# Recognition of a Flammeovirga Hpt domain-containing protein by a minibinder

The target is an Hpt domain-containing protein from Flammeovirga.

Target sequence: MDTLFFKTYSSIPLLKQNVWLKFKTFAREDQLKLLIETFGNDVHDLVDATRQGIAQNSKMKVKRSLHTLKGMAATVGASRLQFIAQKAESLDPQLIRKNHLIEEIEKCGNASVKEMNNS

Starting binder: QEEEEEEALEFLKNIALVFYKDNILPDAEDDADVIRAIRSNEFIFRFLSRLYLRYIRRKRRRRR

Modelled complex:
């Protein structure tokens, strides 16, 4: 991963603010909490699945879990997580491991959940 | 039971509408068009299905 990748990645907001402002127009507080909880649990599960795929050196499993993570992040406007999941899903599992991308993905997911709770 | 399911589906529909109008169909005029597009997207459908199940289970627990 080069300097341009990390510069671009860091410039992407954790959440699309327009999306979350719209969620707040129709959703009650308990509905938003449930959305955030479901997202956080699914991020955790998909990070674990990706770790298993890396340990097995399975490009198919890694691509599948990261593709799902990308789609889920897009659904809720988690734009930074969407970006890194998209870039990682095309990589060889050993390159993901060497660059510590799964750790960065996990950090990004946790930060996104924290930002959802603060918004 | 029917009211809770309708409430959950309305919530999911509104999430999907925000996603599609922001990313895919800014000109979408009909909610049915958005729902059809979601059913063709396996990964978004999977997340929304898990959210629906959590919503229904949460409401049933409150009635104990």
């Amino acid at each position: 991963m080069d300097t341009l990748f990390f510069k671009t990645y860091s410039s992407i907001p954790l959440l699309k603010q327009n999306v979350w402002l719209k969620f707040k127009t129709f959703a009650r507080e308990d509905q938003l909490k449930l959305l955030i909880e479901t997202f956080g649990n699914d991020v955790h599960d998909l990070v674990d699945a990706t770790r298993q795929g890396i340990a097995q050196n399975s490009k198919m499993k890694v691509k599948r879990s990261l593709h799902t993570l990308k789609g889920m992040a897009a659904t809720v406007g988690a734009s930074r997580l969407q970006f890194i999941a998209q870039k990682a899903e095309s990589l060889d599992p050993q390159l993901i491991r060497k660059n510590h991308l799964i750790e960065e993905i996990e950090k990004c997911g946790n930060a996104s959940v924290k930002e959802m709770n603060n918004s | 039971q029917e009211e809770e399911e309708e409430e959950a589906l309305e919530f999911l529909k509104n999430i999907a509408l925000v996603f599609y109008k922001d990313n895919i169909l800014p000109d979408a005029e009909d909610d049915a068009d958005v729902i059809r597009a979601i059913r063709s997207n396996e990964f978004i459908f999977r997340f929304l299905s898990r959210l629906y199940l959590r919503y229904i289970r949460r409401k049933r627990r409150r009635r104990r």

All structures and outcomes here come from computation, and none has been measured.

## Polar contacts and the binder's second helix

The first candidate, N14I+D22Y+R50K+R62E, comes out far behind the starting design in the prediction, with no reliable bound structure. Originally, binder N14 rests against target F26, while the other positions form salt bridges: D22 with target K16, R50 with target D42 and D45, and R62 with target D30. Neutralizing one charge and reversing another may spoil this pairing, though no single swap can be blamed.

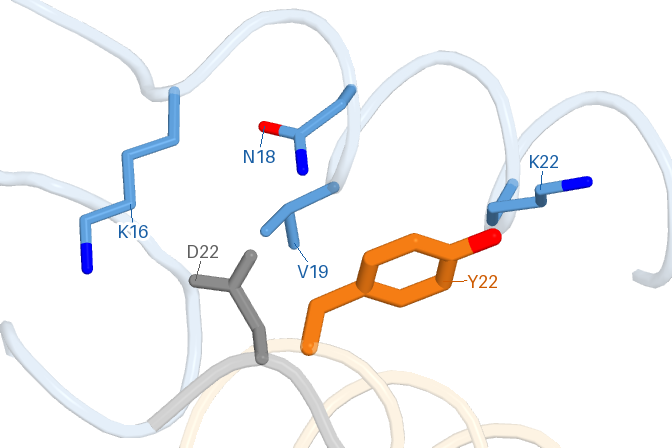
D22Y is shown near target K16, N18, V19 and K22, with the old side chain gray, the new one orange and target residues blue. Here and below, any dashes link polar atoms that lie close in one sampled model; a bond that most other predictions lack is treated as absent in the text.

With F43W+I44V+L51V+R58L, predicted affinity decreases sharply. Along the starting binder's second helix, F43 meets target H67 and T68, I44 meets target T75, and L51 covers target L34, L35 and T38, while R58 only grazes the surface. Tryptophan adds bulk and the valines remove it, which could upset the fit, but the new arrangement is too uncertain to tell.

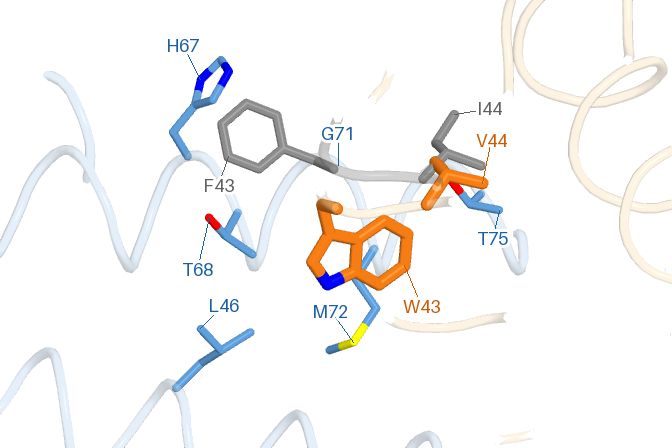
F43W+I44V is shown with target H67, T68, G71, M72 and T75.

Y55V+K59Y is predicted to bind much more weakly than the start. Binder Y55 originally lies against target Q31 and L34 and hydrogen-bonds to the former. Binder K59 pairs with target D30, although it also sits near the positive target R28. The candidate cannot be placed with confidence, so the shorter reach of valine and the loss of the lysine charge are only possible causes.

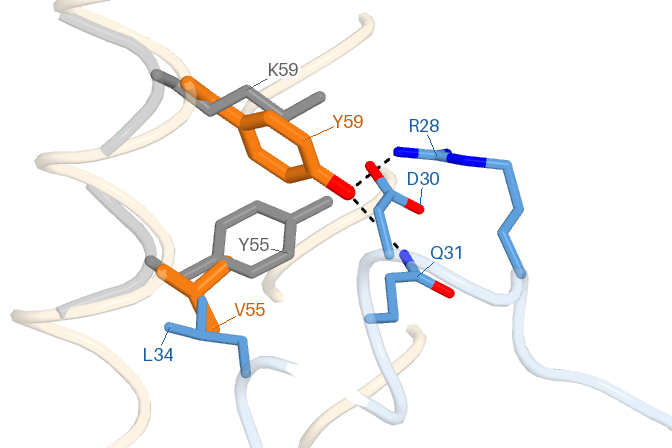
Y55V+K59Y appears beside target R28, D30, Q31 and L34.

## The nonpolar faces of both helices

Predicted binding is greatly reduced by F11Y+F47H+R54H+R58H, and no dependable complex emerges. In the starting design, F11 of the first helix contacts target F26, A27 and Q31. On the second, F47 nestles among target L35, T38, F39, M72 and V76, and R54 lies along target L34, T38 and N41. A smaller, polar histidine plausibly suits the greasy surroundings of binder position 47 poorly, but the other swaps may contribute.

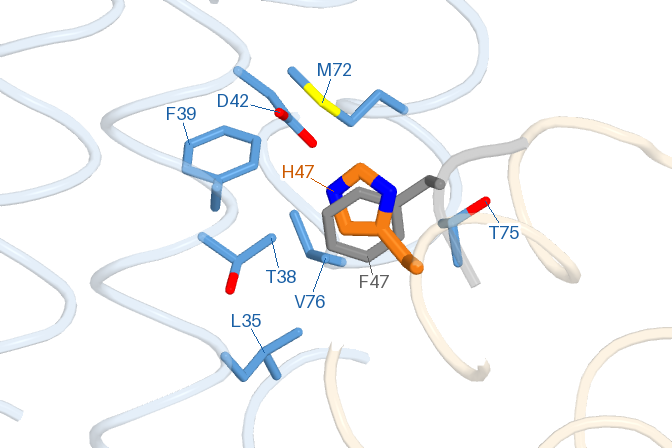
F47H is shown among target L35, T38, F39, M72 and V76.

F11L+F19W falls far behind the start in the prediction. Both original phenylalanines sit on the binder's first helix, F11 by target F26 and F19 against target A74 and T75. Leucine gives up a flat ring, and tryptophan needs more room. Without a trustworthy structure the cause stays open, but keeping both sites hydrophobic appears insufficient.

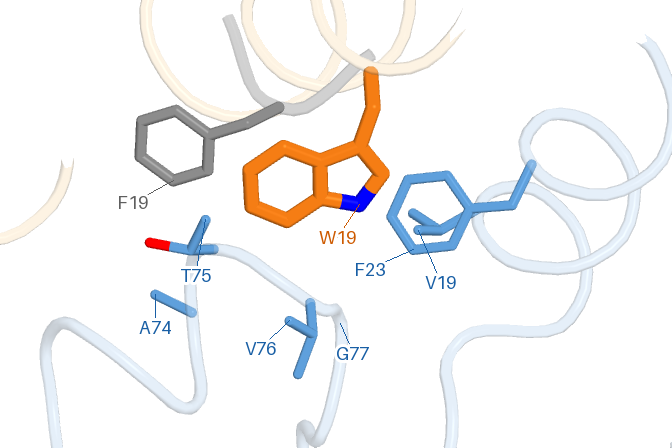
F19W, with the variant laid onto the earlier design's pose, is shown near target V19, F23, A74 and T75.

N14K+F43I+L51V+Y55F leaves predicted binding about the same, so the start remains the best design so far. Binder K14 keeps the contact with target F26, and I43 adds target G71 and M72 to the old ring's partners. Binder V51 holds target L35 and T38 but lets go of L34, while F55, lacking the hydroxyl, loses the hydrogen bond to target Q31. Elsewhere, binder F11 gains target L35, and R50 loses its salt bridge to target D45. Gains and losses may cancel.

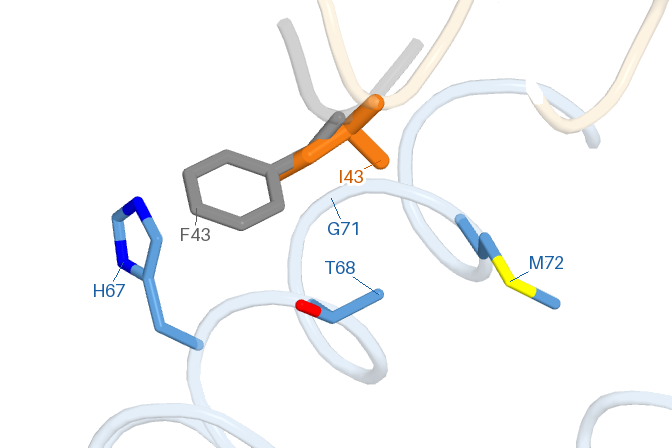
F43I is shown against target H67, T68, G71 and M72.

The pair I15L+R58V is expected to hurt severely. Binder I15, on the first helix, originally fits against target F23 and F26, whereas R58 makes only glancing contact. Leucine matches isoleucine in size but branches farther from the backbone, so shape may matter beside these rings. That inference is tentative, since the swaps come together and the candidate's placement is unresolved.

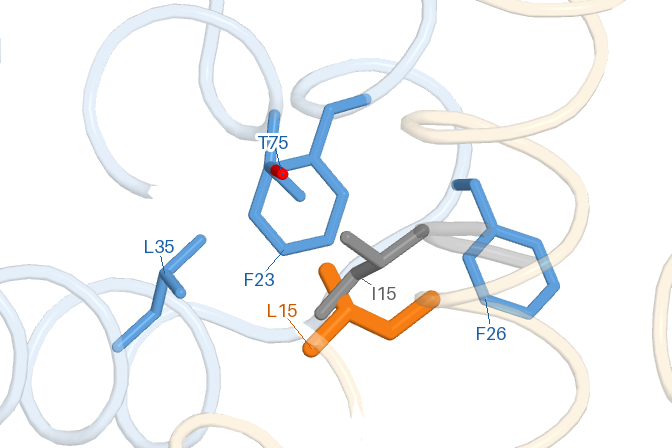
I15L appears with target F23, F26, L35 and T75.

For I15S+I44T+R46T+R62I, predicted affinity drops far below that of the start, and the model finds no convincing bound arrangement. Small polar side chains replace the binder isoleucines that cover target F23, F26 and T75, and R62I removes the charge that pairs with target D30. These losses seem likelier causes than the change at binder R46, which merely brushes target T68.

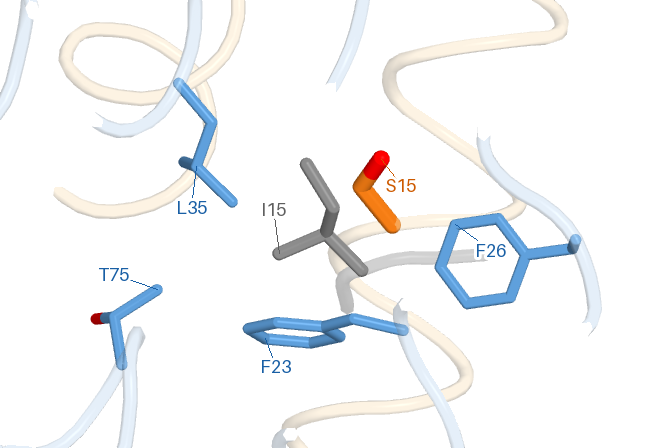
I15S, with the variant laid onto the earlier design's pose, is shown near target F23, F26, L35 and T75.

## The first helix beside target F26 and Q31

A8F+N14K comes out ahead in the prediction and becomes the best design so far. Binder A8 has no lasting contact, but the larger F8 reaches target Q31 and L34. Binder K14 leans on target F26, as the asparagine does. Nearby, binder R54 gains a hydrogen bond to target T38 and leaves target N41, while Y55 loses its hold on target Q31. The added aromatic surface is an appealing explanation, although A8F is never tested alone.

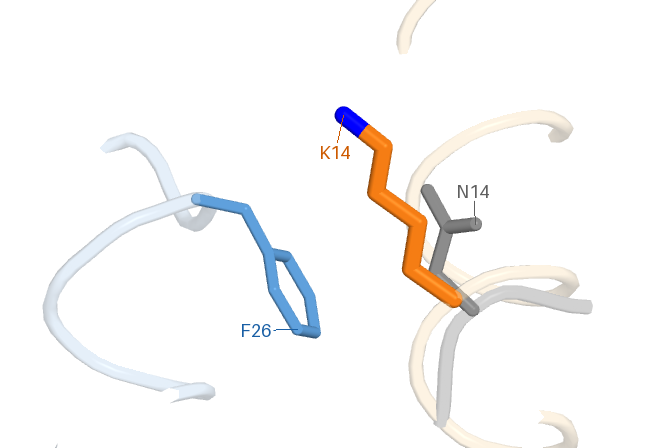
N14K is shown beside target F26.

Applied to this new design, F8L+K14L is predicted to bind far more weakly. It replaces the ring lying on target Q31 and L34 and the lysine beside target F26, and yields no reliable structure. Leucine may lack the reach needed at binder position 8, or position 14 may prefer a polar tip, a feature that asparagine and lysine share.

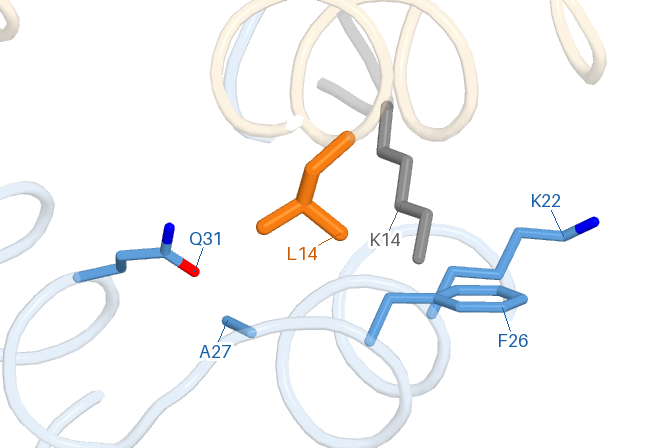
K14L appears with target K22, F26, A27 and Q31.

## Packing around target L35, M72 and T75

Predicted affinity increases with E6A+K21E+F43I+L51V, and these swaps join A8F+N14K in the best design so far. On the first helix, binder position 6 makes no steady contact either way, but E21 forms a salt bridge with target K22, which the like-charged lysine cannot. Binder I43 trades target T68 for the nonpolar M72, and V51 trades target L34 for T38 while keeping L35. Binder F47 also gains target T75, and Y55 gains target L34. Because F43I+L51V also occurs in the earlier neutral candidate, the new charge pair is a plausible contributor, but the differing backgrounds prevent a firm assignment.

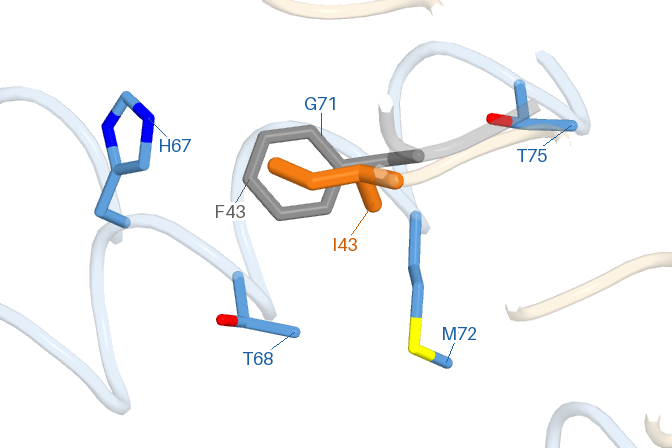
F43I is shown with target H67, T68, G71, M72 and T75.

F19V+V51Y lands far behind this updated design in the prediction. Valine at binder position 19 still touches target T75 but no longer A74. Binder Y51 adds target L34 and a hydrogen bond to the backbone of target Q31, yet F8 loses both of those residues and F11 loses target L35. The bulky tyrosine may win its contacts by displacing the first helix.

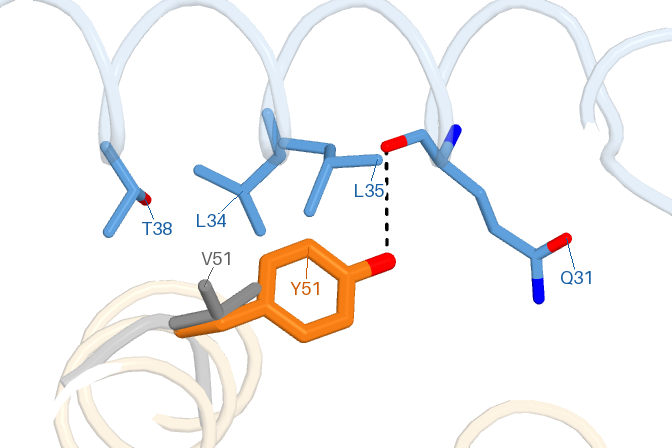
V51Y appears among target Q31, L34, L35 and T38.

Predicted binding is essentially unchanged by I15V+Y20L+Y55F+R58K, which is not carried forward. Binder V15 retains target F23 and F26, F55 retains target L34, and position 20 remains without a steady partner. Binder K58 still touches target L34, but gives up the arginine's salt bridge to target E37 and approaches the positive target K33. Valine shares isoleucine's branch next to the backbone, which may explain why it is tolerated at binder position 15 when candidates carrying leucine or serine fare poorly.

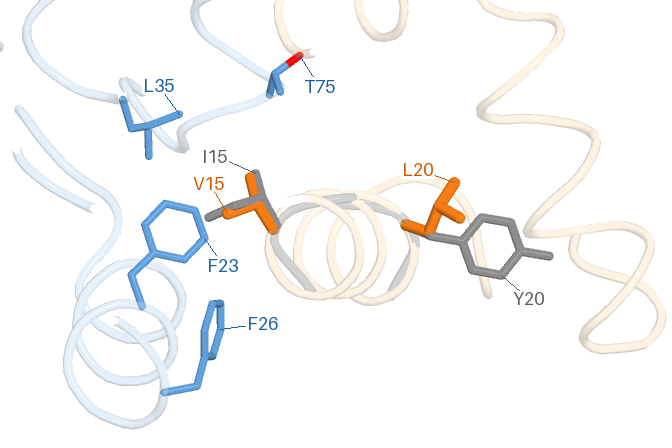
I15V+Y20L is shown with target F23, F26, L35 and T75.

F19L+E21D+F47N+R50Q brings a large decrease in predicted affinity. Binder F47 spans target L35, T38, F39, M72, T75 and V76, whereas the small, polar N47 meets only target G71 and T75. Binder L19 loses target A74, the shorter D21 no longer pairs with target K22, and neutral Q50 releases target D42. Nonpolar packing and charge pairing erode together, and both probably matter.

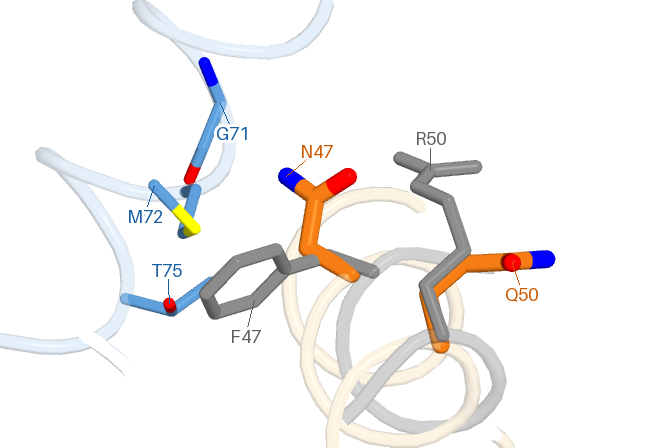
F47N+R50Q, with the old binder laid onto the new pose, is shown near target G71, M72 and T75.

## The edge at target K16 and N18

The candidate F11L+D22Y+N23Q+I44F is expected to bind much more weakly than the best design so far. Binder L11 keeps target F26, A27 and Q31 but falls short of L32 and L35. Binder Y22 lies on target N18 and V19 without the aspartate's salt bridge to target K16 or hydrogen bond to N18. Binder position 23 has little contact before or after, F44 touches target T75 just as isoleucine does, and F19 loses target A74. Both candidates containing F11L fare badly, suggesting, without proving, that the ring is valuable.

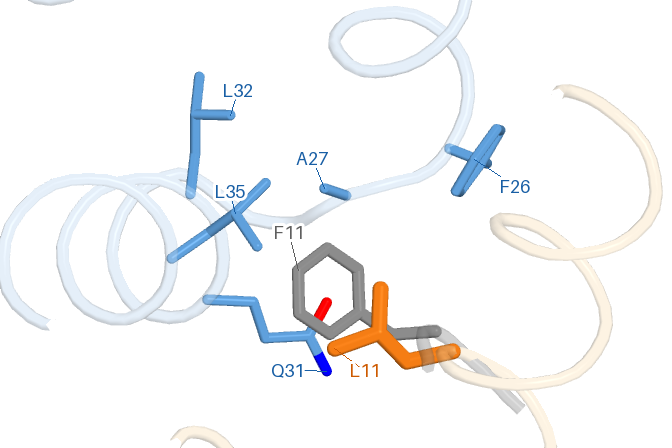
F11L appears beside target F26, A27, Q31, L32 and L35.

D22I+R58T makes little difference to predicted binding, and the best design so far stands. Binder I22 keeps target V19 but loses the polar links to target K16 and N18. Binder T58 gives up the salt bridge to target E37 and scarcely reaches target L34. The lost contacts do not explain the even result, though salt bridges exposed to water often contribute little.

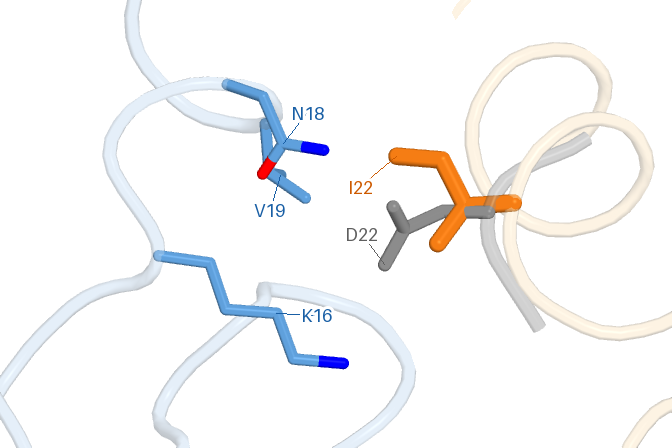
D22I is shown with target K16, N18 and V19.

## The interface as a whole

The best design overall carries E6A+A8F+N14K+K21E+F43I+L51V. It is predicted to bind far more tightly than the start, with a confidently modelled interface.

Final binder: QEEEEAEFLEFLKKIALVFYEDNILPDAEDDADVIRAIRSNEIIFRFLSRVYLRYIRRKRRRRR

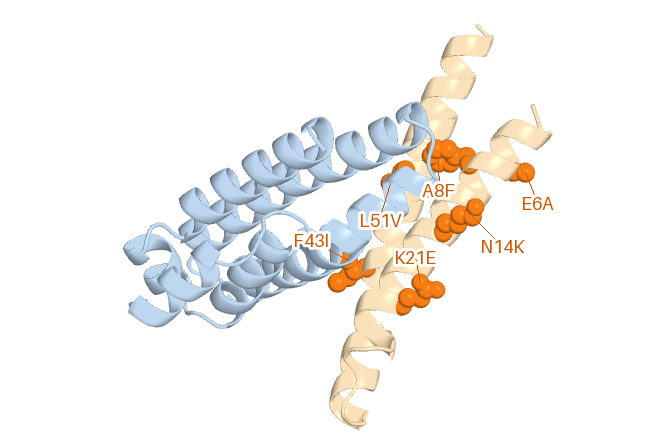
The final complex is shown with the target pale blue, the binder pale orange and the side chains that differ from the start as orange spheres.

The predictions favor a closely fitted nonpolar surface across both binder helices, although every preference is inferred from combined swaps. On the first helix, that means phenylalanine at 8 for target Q31 and L34, at 11 for the patch around target F26 and L35, and at 19 for target A74 and T75. Isoleucine or valine at 15 suits target F23 and F26, alongside the unvaried binder V18. On the second helix, the favored pattern is F47 against target L35, F39, M72 and V76, flanked by compact I43, I44 and V51, with tyrosine or phenylalanine at 55 over target L34.

Around this core, the preferred design pairs binder E21 with target K22 and R50 with target D42, and hydrogen-bonds R54 to target T38. The salt bridges from binder positions 22 and 58 appear dispensable. The predictions disfavor candidates that put polar residues at binder position 15 or 47, replace the first helix's contacting phenylalanines, make position 14 purely hydrophobic, or crowd position 51 with a large ring.